# Substitutions in a minibinder against an archaeal Immunity protein 40 domain

The binder covered a patch of β-strands and the loops on either side of it, on an Immunity protein 40 domain-containing protein from Euryarchaeota. The strands offered small and aliphatic residues bordered by acidic ones, while the loops presented aromatic rings and exposed backbone. All structures and changes in binding described here were computed, and none was measured.

Target sequence: MNRKYGFPSYFPEILLEKAVDLKEIGIYNYAWKSDESIATVEFLANNGFIILGGDVFSLNNEVIESTGDSWYFESENIREKATIDESKEQAVSYIEKYAKKNTDEEYIYSIVFEASK

Starting design, a helical minibinder of 93 residues: DELLKAIELLIKKIISAYKEAKKSDDPESGFNGVLFQMRSLISQMKFQGMSPEEAIELFEELLEILAEEFGVSDEDVDELIEEFKKLANEYFN

A model of the two together, with the target as the first chain:
Amino acid sequence: MNRKYGFPSYFPEILLEKAVDLKEIGIYNYAWKSDESIATVEFLANNGFIILGGDVFSLNNEVIESTGDSWYFESENIREKATIDESKEQAVSYIEKYAKKNTDEEYIYSIVFEASK
Amino acid sequence: DELLKAIELLIKKIISAYKEAKKSDDPESGFNGVLFQMRSLISQMKFQGMSPEEAIELFEELLEILAEEFGVSDEDVDELIEEFKKLANEYFN
Repeated sequence: MNRKYGFPSYFPEILLEKAVDLKEIGIYNYAWKSDESIATVEFLANNGFIILGGDVFSLNNEVIESTGDSWYFESENIREKATIDESKEQAVSYIEKYAKKNTDEEYIYSIVFEASK
Repeated sequence: DELLKAIELLIKKIISAYKEAKKSDDPESGFNGVLFQMRSLISQMKFQGMSPEEAIELFEELLEILAEEFGVSDEDVDELIEEFKKLANEYFN
């Protein structure tokens, strides 16, 4: 299976199979429902990627729309390897809080990340 | 058409993040939102097949248009362009 958008070649196929490809709305990235997006964040962080932030989209009746909501990693030295765990924790916290607060609709979360130094 | 709309949306998010950073008590941490949004835009442009030179040119053109609409000063526009060039040259290569 081909990994797109800068995801590592070893990214788990089970997560990729559950991805929503945002290309259909012109965005070159994947998004996942809450549980799978958390698993994606954890996998990337455990493999040396810093989680810079992400965006929230709604998925209703197979229609994808931007909510305009996003989060970003808040730290002094966001590009250093030592901050990976904090970036993971902030991302997981945001997704969990968002999912609990907004139970009326299905949401999917895209992840922006980069390799640590 | 839809690709251009995605880029315009991301540039608007950069402007919004910049305005939030200017209000922040901790400007270094507040700027993280700008860096996040710029990284998102760079990824989008790269995977659409743009060169770094094409990405920088389009960013400058669209930012100047959108900055007028949202009341961003010329000095702030110059700062955003400088940062975007730095990140684009770093991440395209």

Most of the initial contacts came from the binder's second helix. Its Phe36 and Arg39 lay on the target's strands, Asn32 met the region from Tyr72 to Ile78, and Gln44, Phe47 and Gln48 gathered around the target's Tyr28. The first helix contributed Leu3 and Lys13. Each mutant was compared with its parent, the best design obtained up to that point.

## E2P

The E2P mutant showed reduced predicted binding to the target. Near the start of the binder's first helix, Glu2 only grazed the target's Glu24, Ile25 and Gly26, and proline did the same. Further away, the binder's Asn32 lost its hold on the target's Phe73, Ser75 and Ile78, while Ala6 gained packing on the target's Gly26 and Gln37 a hydrogen bond to its Ser70. This suggested a shifted pose, although nothing at position 2 explained the decline.

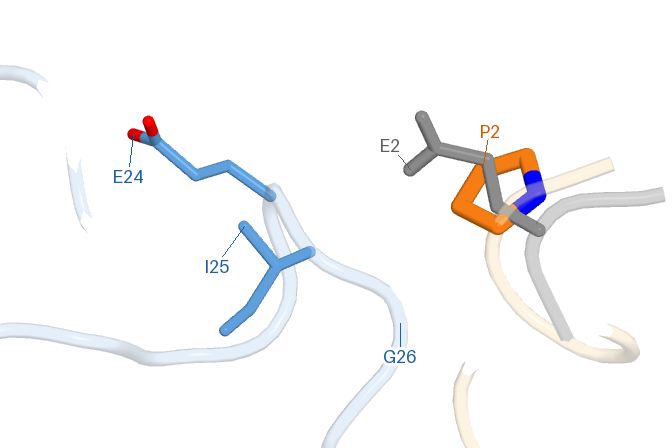
E2P beside the target's Glu24, Ile25 and Gly26, with the old side chain in gray, the new one in orange and target residues in blue. Each close-up shows one of several predicted models, with close polar atoms joined by dashes; the discussion ignores those that don't recur across predictions.

## K13M

Once K13M was made, the predicted interaction was severely undermined. Lys13, on the binder's first helix, had formed a salt bridge with the target's Asp55, and the mutant could not be placed on the target with confidence. Methionine is similar in length but uncharged, so the positive charge was probably what this site required.

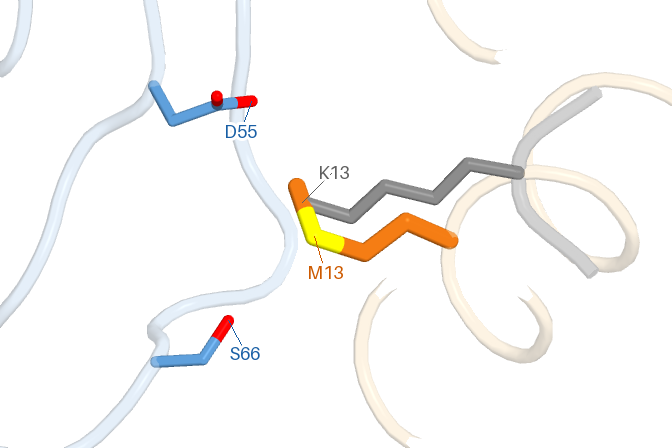
K13M with the target's Asp55 and Ser66.

## R39K

R39K weakened predicted binding. Arg39, on the binder's second helix, had lain across the target's Leu52 and Val112 and paired with Glu114. Lysine kept the charge but made no lasting contact, and the binder's Asn32 again lost its links to the target's Phe73, Ser75 and Ile78. Arginine's longer reach and flat guanidinium group may have let it pack and form a salt bridge at once.

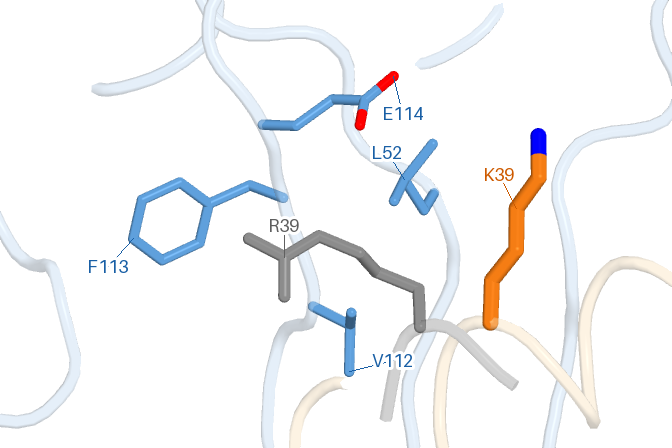
R39K with the target's Leu52, Val112, Phe113 and Glu114.

## F36H

After F36H, the modelled interface was plausibly far less stable. The binder's Phe36 had rested on the target's Gly53 and Gly54, surrounded by Leu52, Ser70, Tyr72 and Val112. With histidine, no reliable pose emerged. Glycines leave room for a ring to lie against a strand, and the smaller, more polar imidazole probably suited this largely nonpolar hollow poorly.

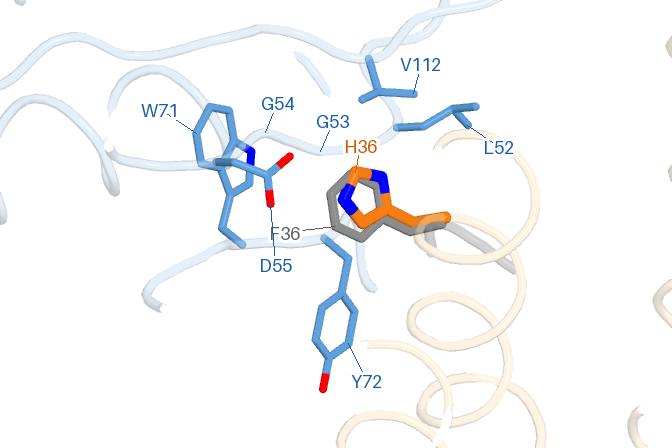
F36H with the target's Leu52 to Asp55, Trp71, Tyr72 and Val112.

## E2R

With E2R on the binder, predicted binding fell relative to the parent. Arginine formed a hydrogen bond to the backbone of the target's Glu24, which glutamate had only brushed, but the binder's Asn32 lost the same contacts as in E2P. An added bond at the rim thus did not guarantee a better complex.

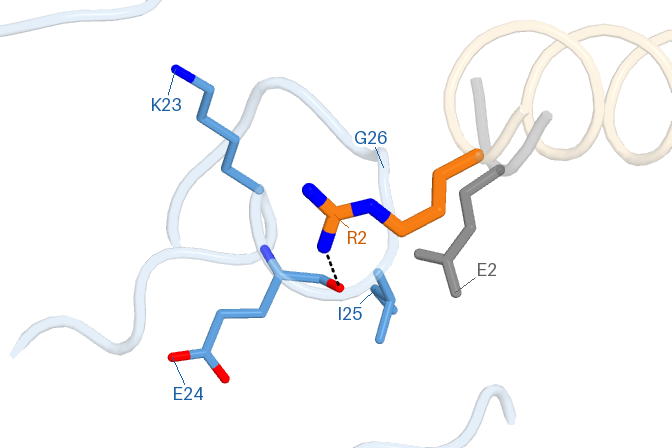
E2R beside the target's loop from Lys23 to Gly26.

## F36I

The F36I mutant showed greatly reduced predicted binding. As with histidine, no dependable complex was obtained. Isoleucine is hydrophobic, but it is short and β-branched and presumably could not cover the target's Gly53 and Gly54 as the binder's phenyl ring had. Shape appeared to matter alongside hydrophobicity.

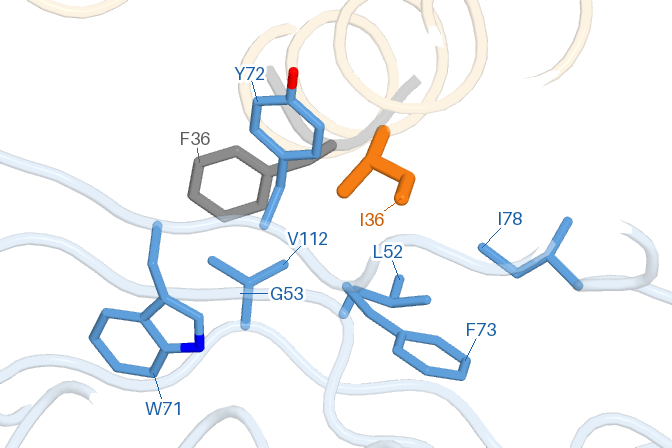
F36I with target residues including Leu52, Gly53, Tyr72 and Val112.

## K13Y+N32P

With K13Y+N32P in place, the predicted interaction was badly undermined. The mutant had no well-defined pose. Tyrosine removed the charge that had paired with the target's Asp55. Proline replaced an asparagine that had packed on the target's Tyr72 and Ile78 and bonded to the backbone of Phe73 and Ser75, and it may also have distorted the binder's second helix. Either substitution could have been responsible.

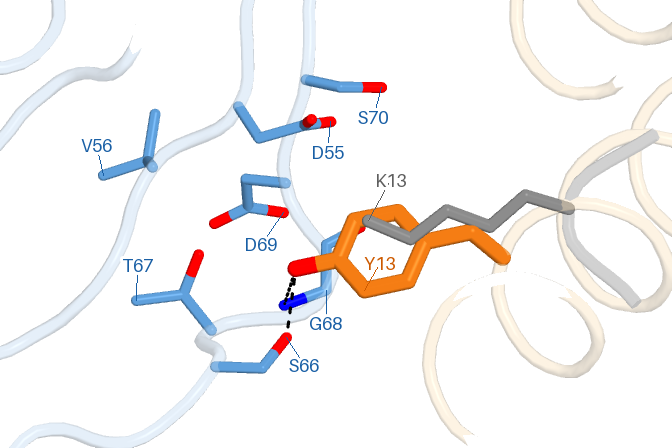
K13Y with the target's Asp55, Val56 and Ser66 to Ser70.

## L10F+Q44N

L10F+Q44N improved predicted binding, and this mutant became the parent. Leu10, on the binder's first helix, had made no persistent contact, whereas the larger phenylalanine reached the target's Ile27. On the second helix, Asn44 reproduced the contacts of glutamine, bonding to the backbone of the target's Gly26 and Tyr28 and packing on Tyr28.

The binder also gained packing from Ala6 to the target's Gly26 and from Lys13 to Gly68, plus a hydrogen bond from Gln37 to Ser70. Its Asn32 lost contact with the target's Phe73 and Ile78, so those losses were not always accompanied by a decline. New hydrophobic burial at Phe10 was a plausible source of the gain, but neither substitution was examined alone.

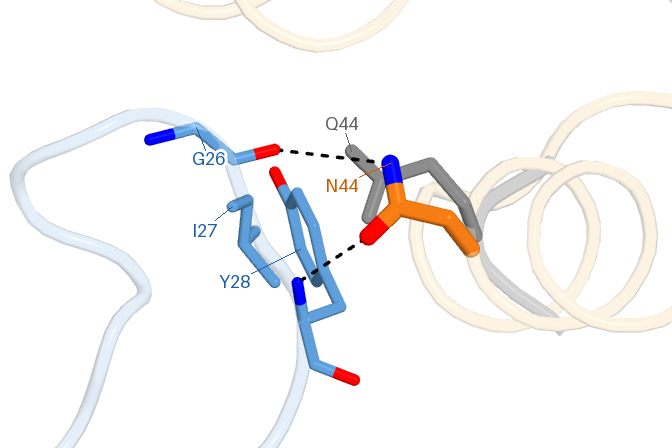
Q44N with the target's Gly26, Ile27 and Tyr28.

## N32Q

The modelled interface after N32Q was plausibly more stable, and the substitution was carried forward. In the parent, the binder's Asn32 was left packing on the target's Tyr72. Glutamine kept that contact and added a hydrogen bond to the backbone of Ser75. Its extra methylene probably brought the amide within reach of the loop.

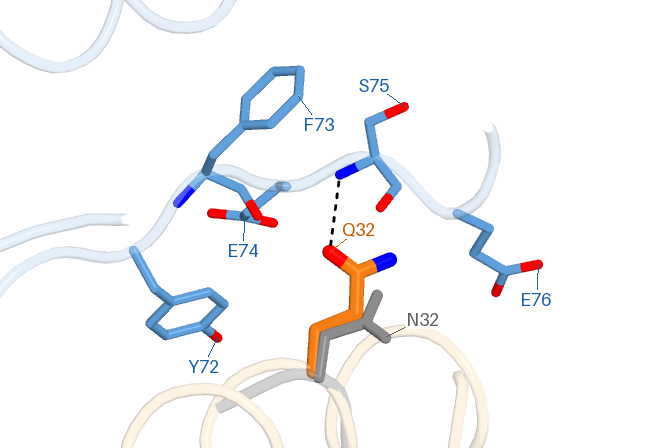
N32Q beside the target's Tyr72 to Glu76.

## N44H+N93Q

For N44H+N93Q, predicted binding dropped sharply against the parent. His44 packed on the target's Ile27 and Tyr28 and kept the backbone bond to Tyr28, but lost the one to Gly26. The binder's Glu2 also came away from the target's Ile25. The binder's terminal residue 93 made no stable contact in either form. Suspicion therefore fell on histidine, whose rigid ring may have fitted the loop less well than an amide, though its effect was not isolated.

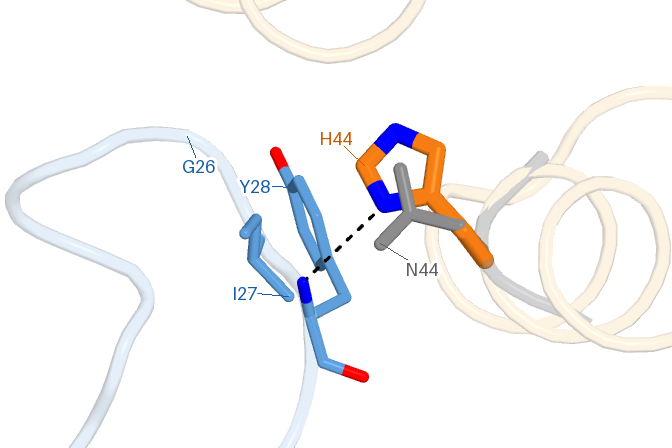
N44H with the target's Gly26, Ile27 and Tyr28.

## E2K+F47Q

The E2K+F47Q mutant showed lower predicted binding. The binder's Phe47 had packed against the target's Tyr5, Gly6 and Tyr28, whereas glutamine reached only Tyr28, on which the binder's Asn44 no longer packed. Lys2 merely skimmed the target's loop, where glutamate had rested on Ile25. Removing a ring from between two tyrosines was a likely cost, but the lysine may have contributed.

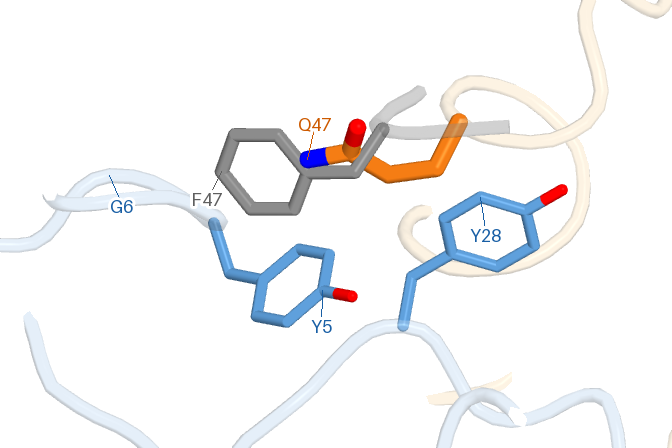
F47Q with the target's Tyr5, Gly6 and Tyr28.

## E2A

Once E2A was made, the predicted interaction remained about as it was in the parent, which was retained. Alanine packed on the target's Ile25 just as glutamate had, suggesting that this contact needed neither a long side chain nor a charge.

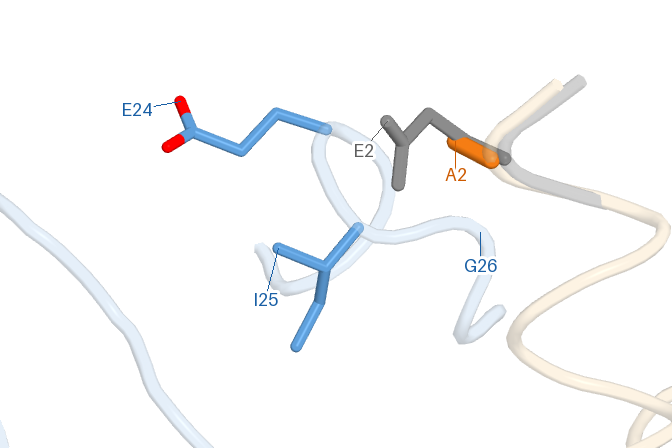
E2A beside the target's Glu24, Ile25 and Gly26.

## S43F

S43F strengthened predicted binding and was adopted into the parent. Ser43, on the binder's second helix, had made no sustained contact. Phenylalanine packed on the target's Leu52 and Val112, probably extending the hydrophobic cover provided by the binder's Phe36. The target's Glu114 changed partners, losing its salt bridge with Arg39 and gaining a hydrogen bond from Tyr91 on the binder's fourth helix. That salt bridge was apparently dispensable in this new setting.

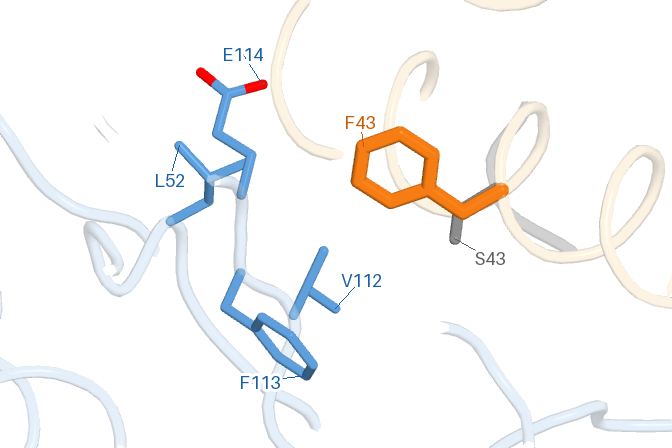
S43F with the target's Leu52, Val112, Phe113 and Glu114.

## F36M

After F36M, the modelled interface was plausibly less stable. Methionine still touched the target's Leu52, Gly53, Tyr72 and Val112, but not Gly54. The binder's Phe43 lost its packing on the strands, and Lys13 left the target's Gly68. New contacts from the binder's Leu9, Gln37 and Arg39, to Ser66, Asp55 and Leu52 respectively, did not compensate. A flexible chain seemed able to fill much of the hollow without seating the helix as the ring did.

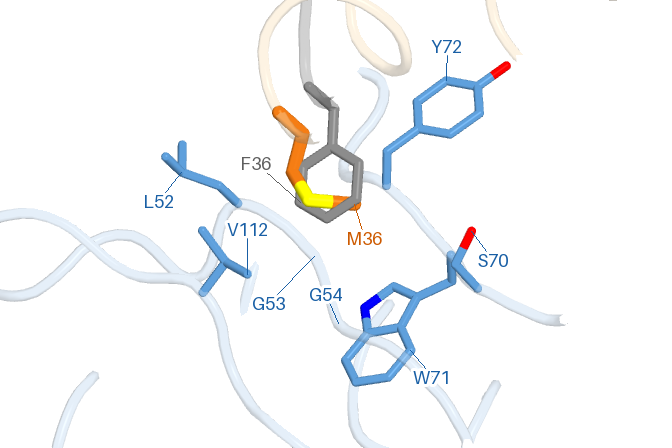
F36M with the target's Leu52 to Gly54, Ser70 to Tyr72 and Val112.

## F43M+F47L

With F43M+F47L on the binder, predicted binding went down from that of the parent. Met43 retained the target's Val112 but lost Leu52, and Leu47 retained Tyr5 and Tyr28 but lost Gly6. The binder's Leu9 gained the target's Ser66, while Glu2 left Ile25. Both replacements were hydrophobic, so the loss of broad, flat surfaces was a reasonable explanation, although their separate effects were unknown.

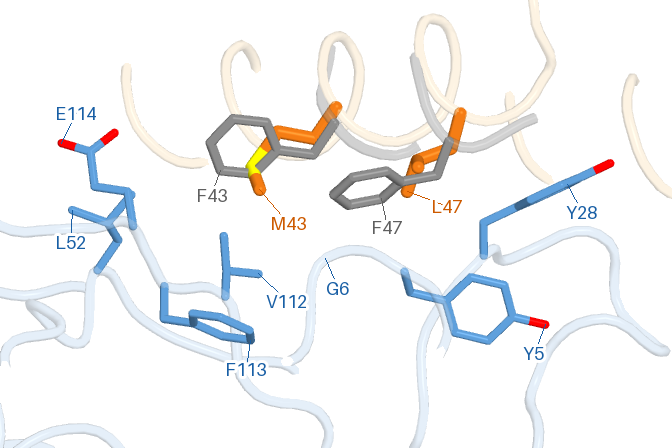
F43M and F47L with the target's Tyr5, Gly6, Tyr28, Leu52 and Val112 to Glu114.

## L3E+S29K

The L3E+S29K mutant showed improved predicted binding and replaced the parent. The binder's Leu3 had by then only fleeting contact with the target's Gly26 and Tyr28, whereas glutamate both packed on Tyr28 and hydrogen-bonded to it. Near the start of the second helix, Ser29 had scarcely reached the target's Glu74, and lysine formed a salt bridge with Glu76. The binder's Asn44 lost its bond to the backbone of the target's Gly26. Each substitution supplied a complementary polar partner at one end of the site, and either or both could have produced the gain.

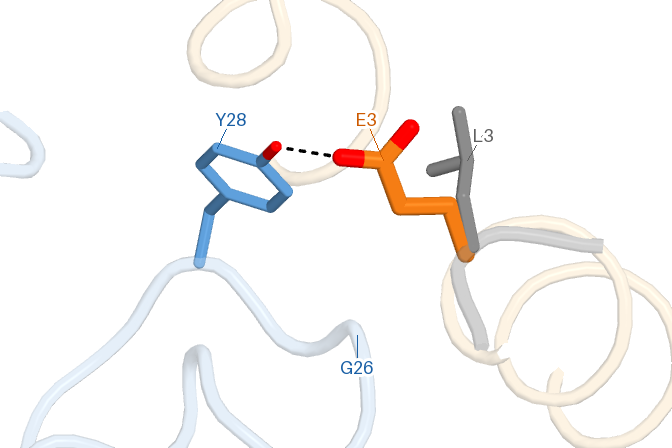
L3E with the target's Gly26 and Tyr28.

## F36A

Once F36A was made, the predicted interaction was greatly weakened. Alanine touched only the target's Tyr72, leaving Leu52, Gly53, Gly54 and Val112 without their former partner. The binder also lost contacts from Gln32 to the target's Tyr72, Phe47 to Tyr28 and Tyr91 to Glu114. Such widespread losses suggested that the ring had positioned the binder as a whole.

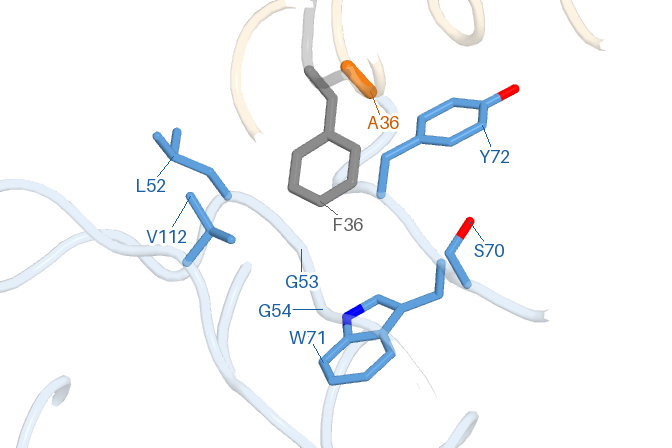
F36A with the target's Leu52 to Gly54, Ser70 to Tyr72 and Val112.

## S40K+Q48M

S40K+Q48M had little effect on predicted binding and was not carried forward. The binder's Ser40 had made only marginal contact, whereas lysine packed on the target's Asp55 and Val112 and formed a salt bridge with Asp55. Met48 packed on the target's Tyr28 as glutamine had. The gains may have been offset by the loss of contacts from the binder's Lys13 to the target's Gly68 and from Gln37 to Ser70. Asp55 also already had a positive partner in Lys13.

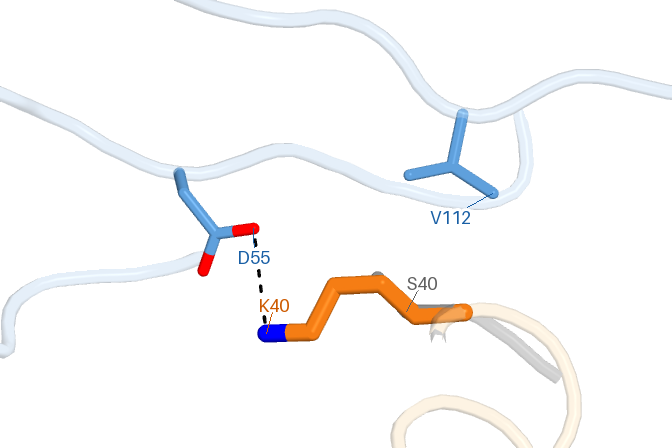
S40K with the target's Asp55 and Val112.

## E2F+Q32R

The modelled interface after E2F+Q32R was plausibly much less stable. Phe2 did not maintain the contact with the target's Ile25, and Arg32 packed on Tyr72 without bonding to the backbone of Ser75. The binder's Glu3 and Glu28 lost their packing on the target's Tyr28 and Ile78 respectively, although Lys29 gained a salt bridge with Glu74. Both ends of the interface were disturbed, so the decline could not be assigned to one substitution.

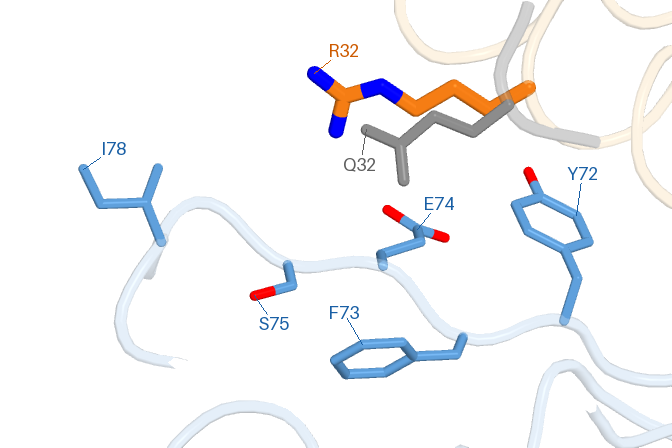
Q32R with the target's Tyr72 to Ser75 and Ile78.

## The resulting design

The best design carried L3E+L10F+S29K+N32Q+S43F+Q44N. Its interface was modelled with confidence, and it was predicted to bind far better than the starting design.

Final sequence: DEELKAIELFIKKIISAYKEAKKSDDPEKGFQGVLFQMRSLIFNMKFQGMSPEEAIELFEELLEILAEEFGVSDEDVDELIEEFKKLANEYFN

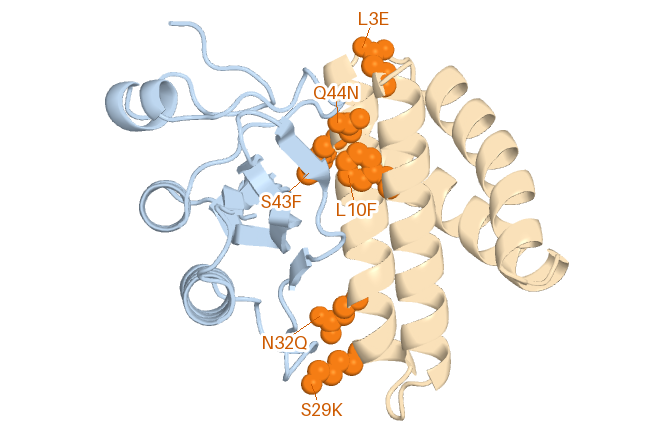
The final complex, with the target in pale blue, the binder in pale orange and side chains that differ from the start as orange spheres.

## What the predictions favored on this surface

The predictions favored aromatic rings along the binder's second helix. Phe36, over the target's Gly53 and Gly54, had the strongest support, since histidine, isoleucine, methionine and alanine all fared worse. Phe43 added cover on the target's Leu52 and Val112. Phe47, between the target's Tyr5 and Tyr28, and the first helix's Phe10, against Ile27, were also favored, though only on evidence from paired substitutions.

Around this core, the preferred binder residues were lysine at 13 for the target's Asp55 and glutamine at 32 for the backbone of Ser75. An amide at 44 suited the backbone of the target's Tyr28. Glu3 and Lys29, introduced together, complemented the target's Tyr28 and Glu76.

The predictions argued against replacing the rings with smaller or more flexible side chains, removing the charge at binder position 13, or exchanging Arg39 for lysine, at least in the starting design. Position 2 tolerated alanine, but proline and arginine were disfavored. Extra hydrogen bonds and salt bridges brought no predicted benefit in several mutants that lost contacts elsewhere, so additions were best judged by their effect on the whole interface.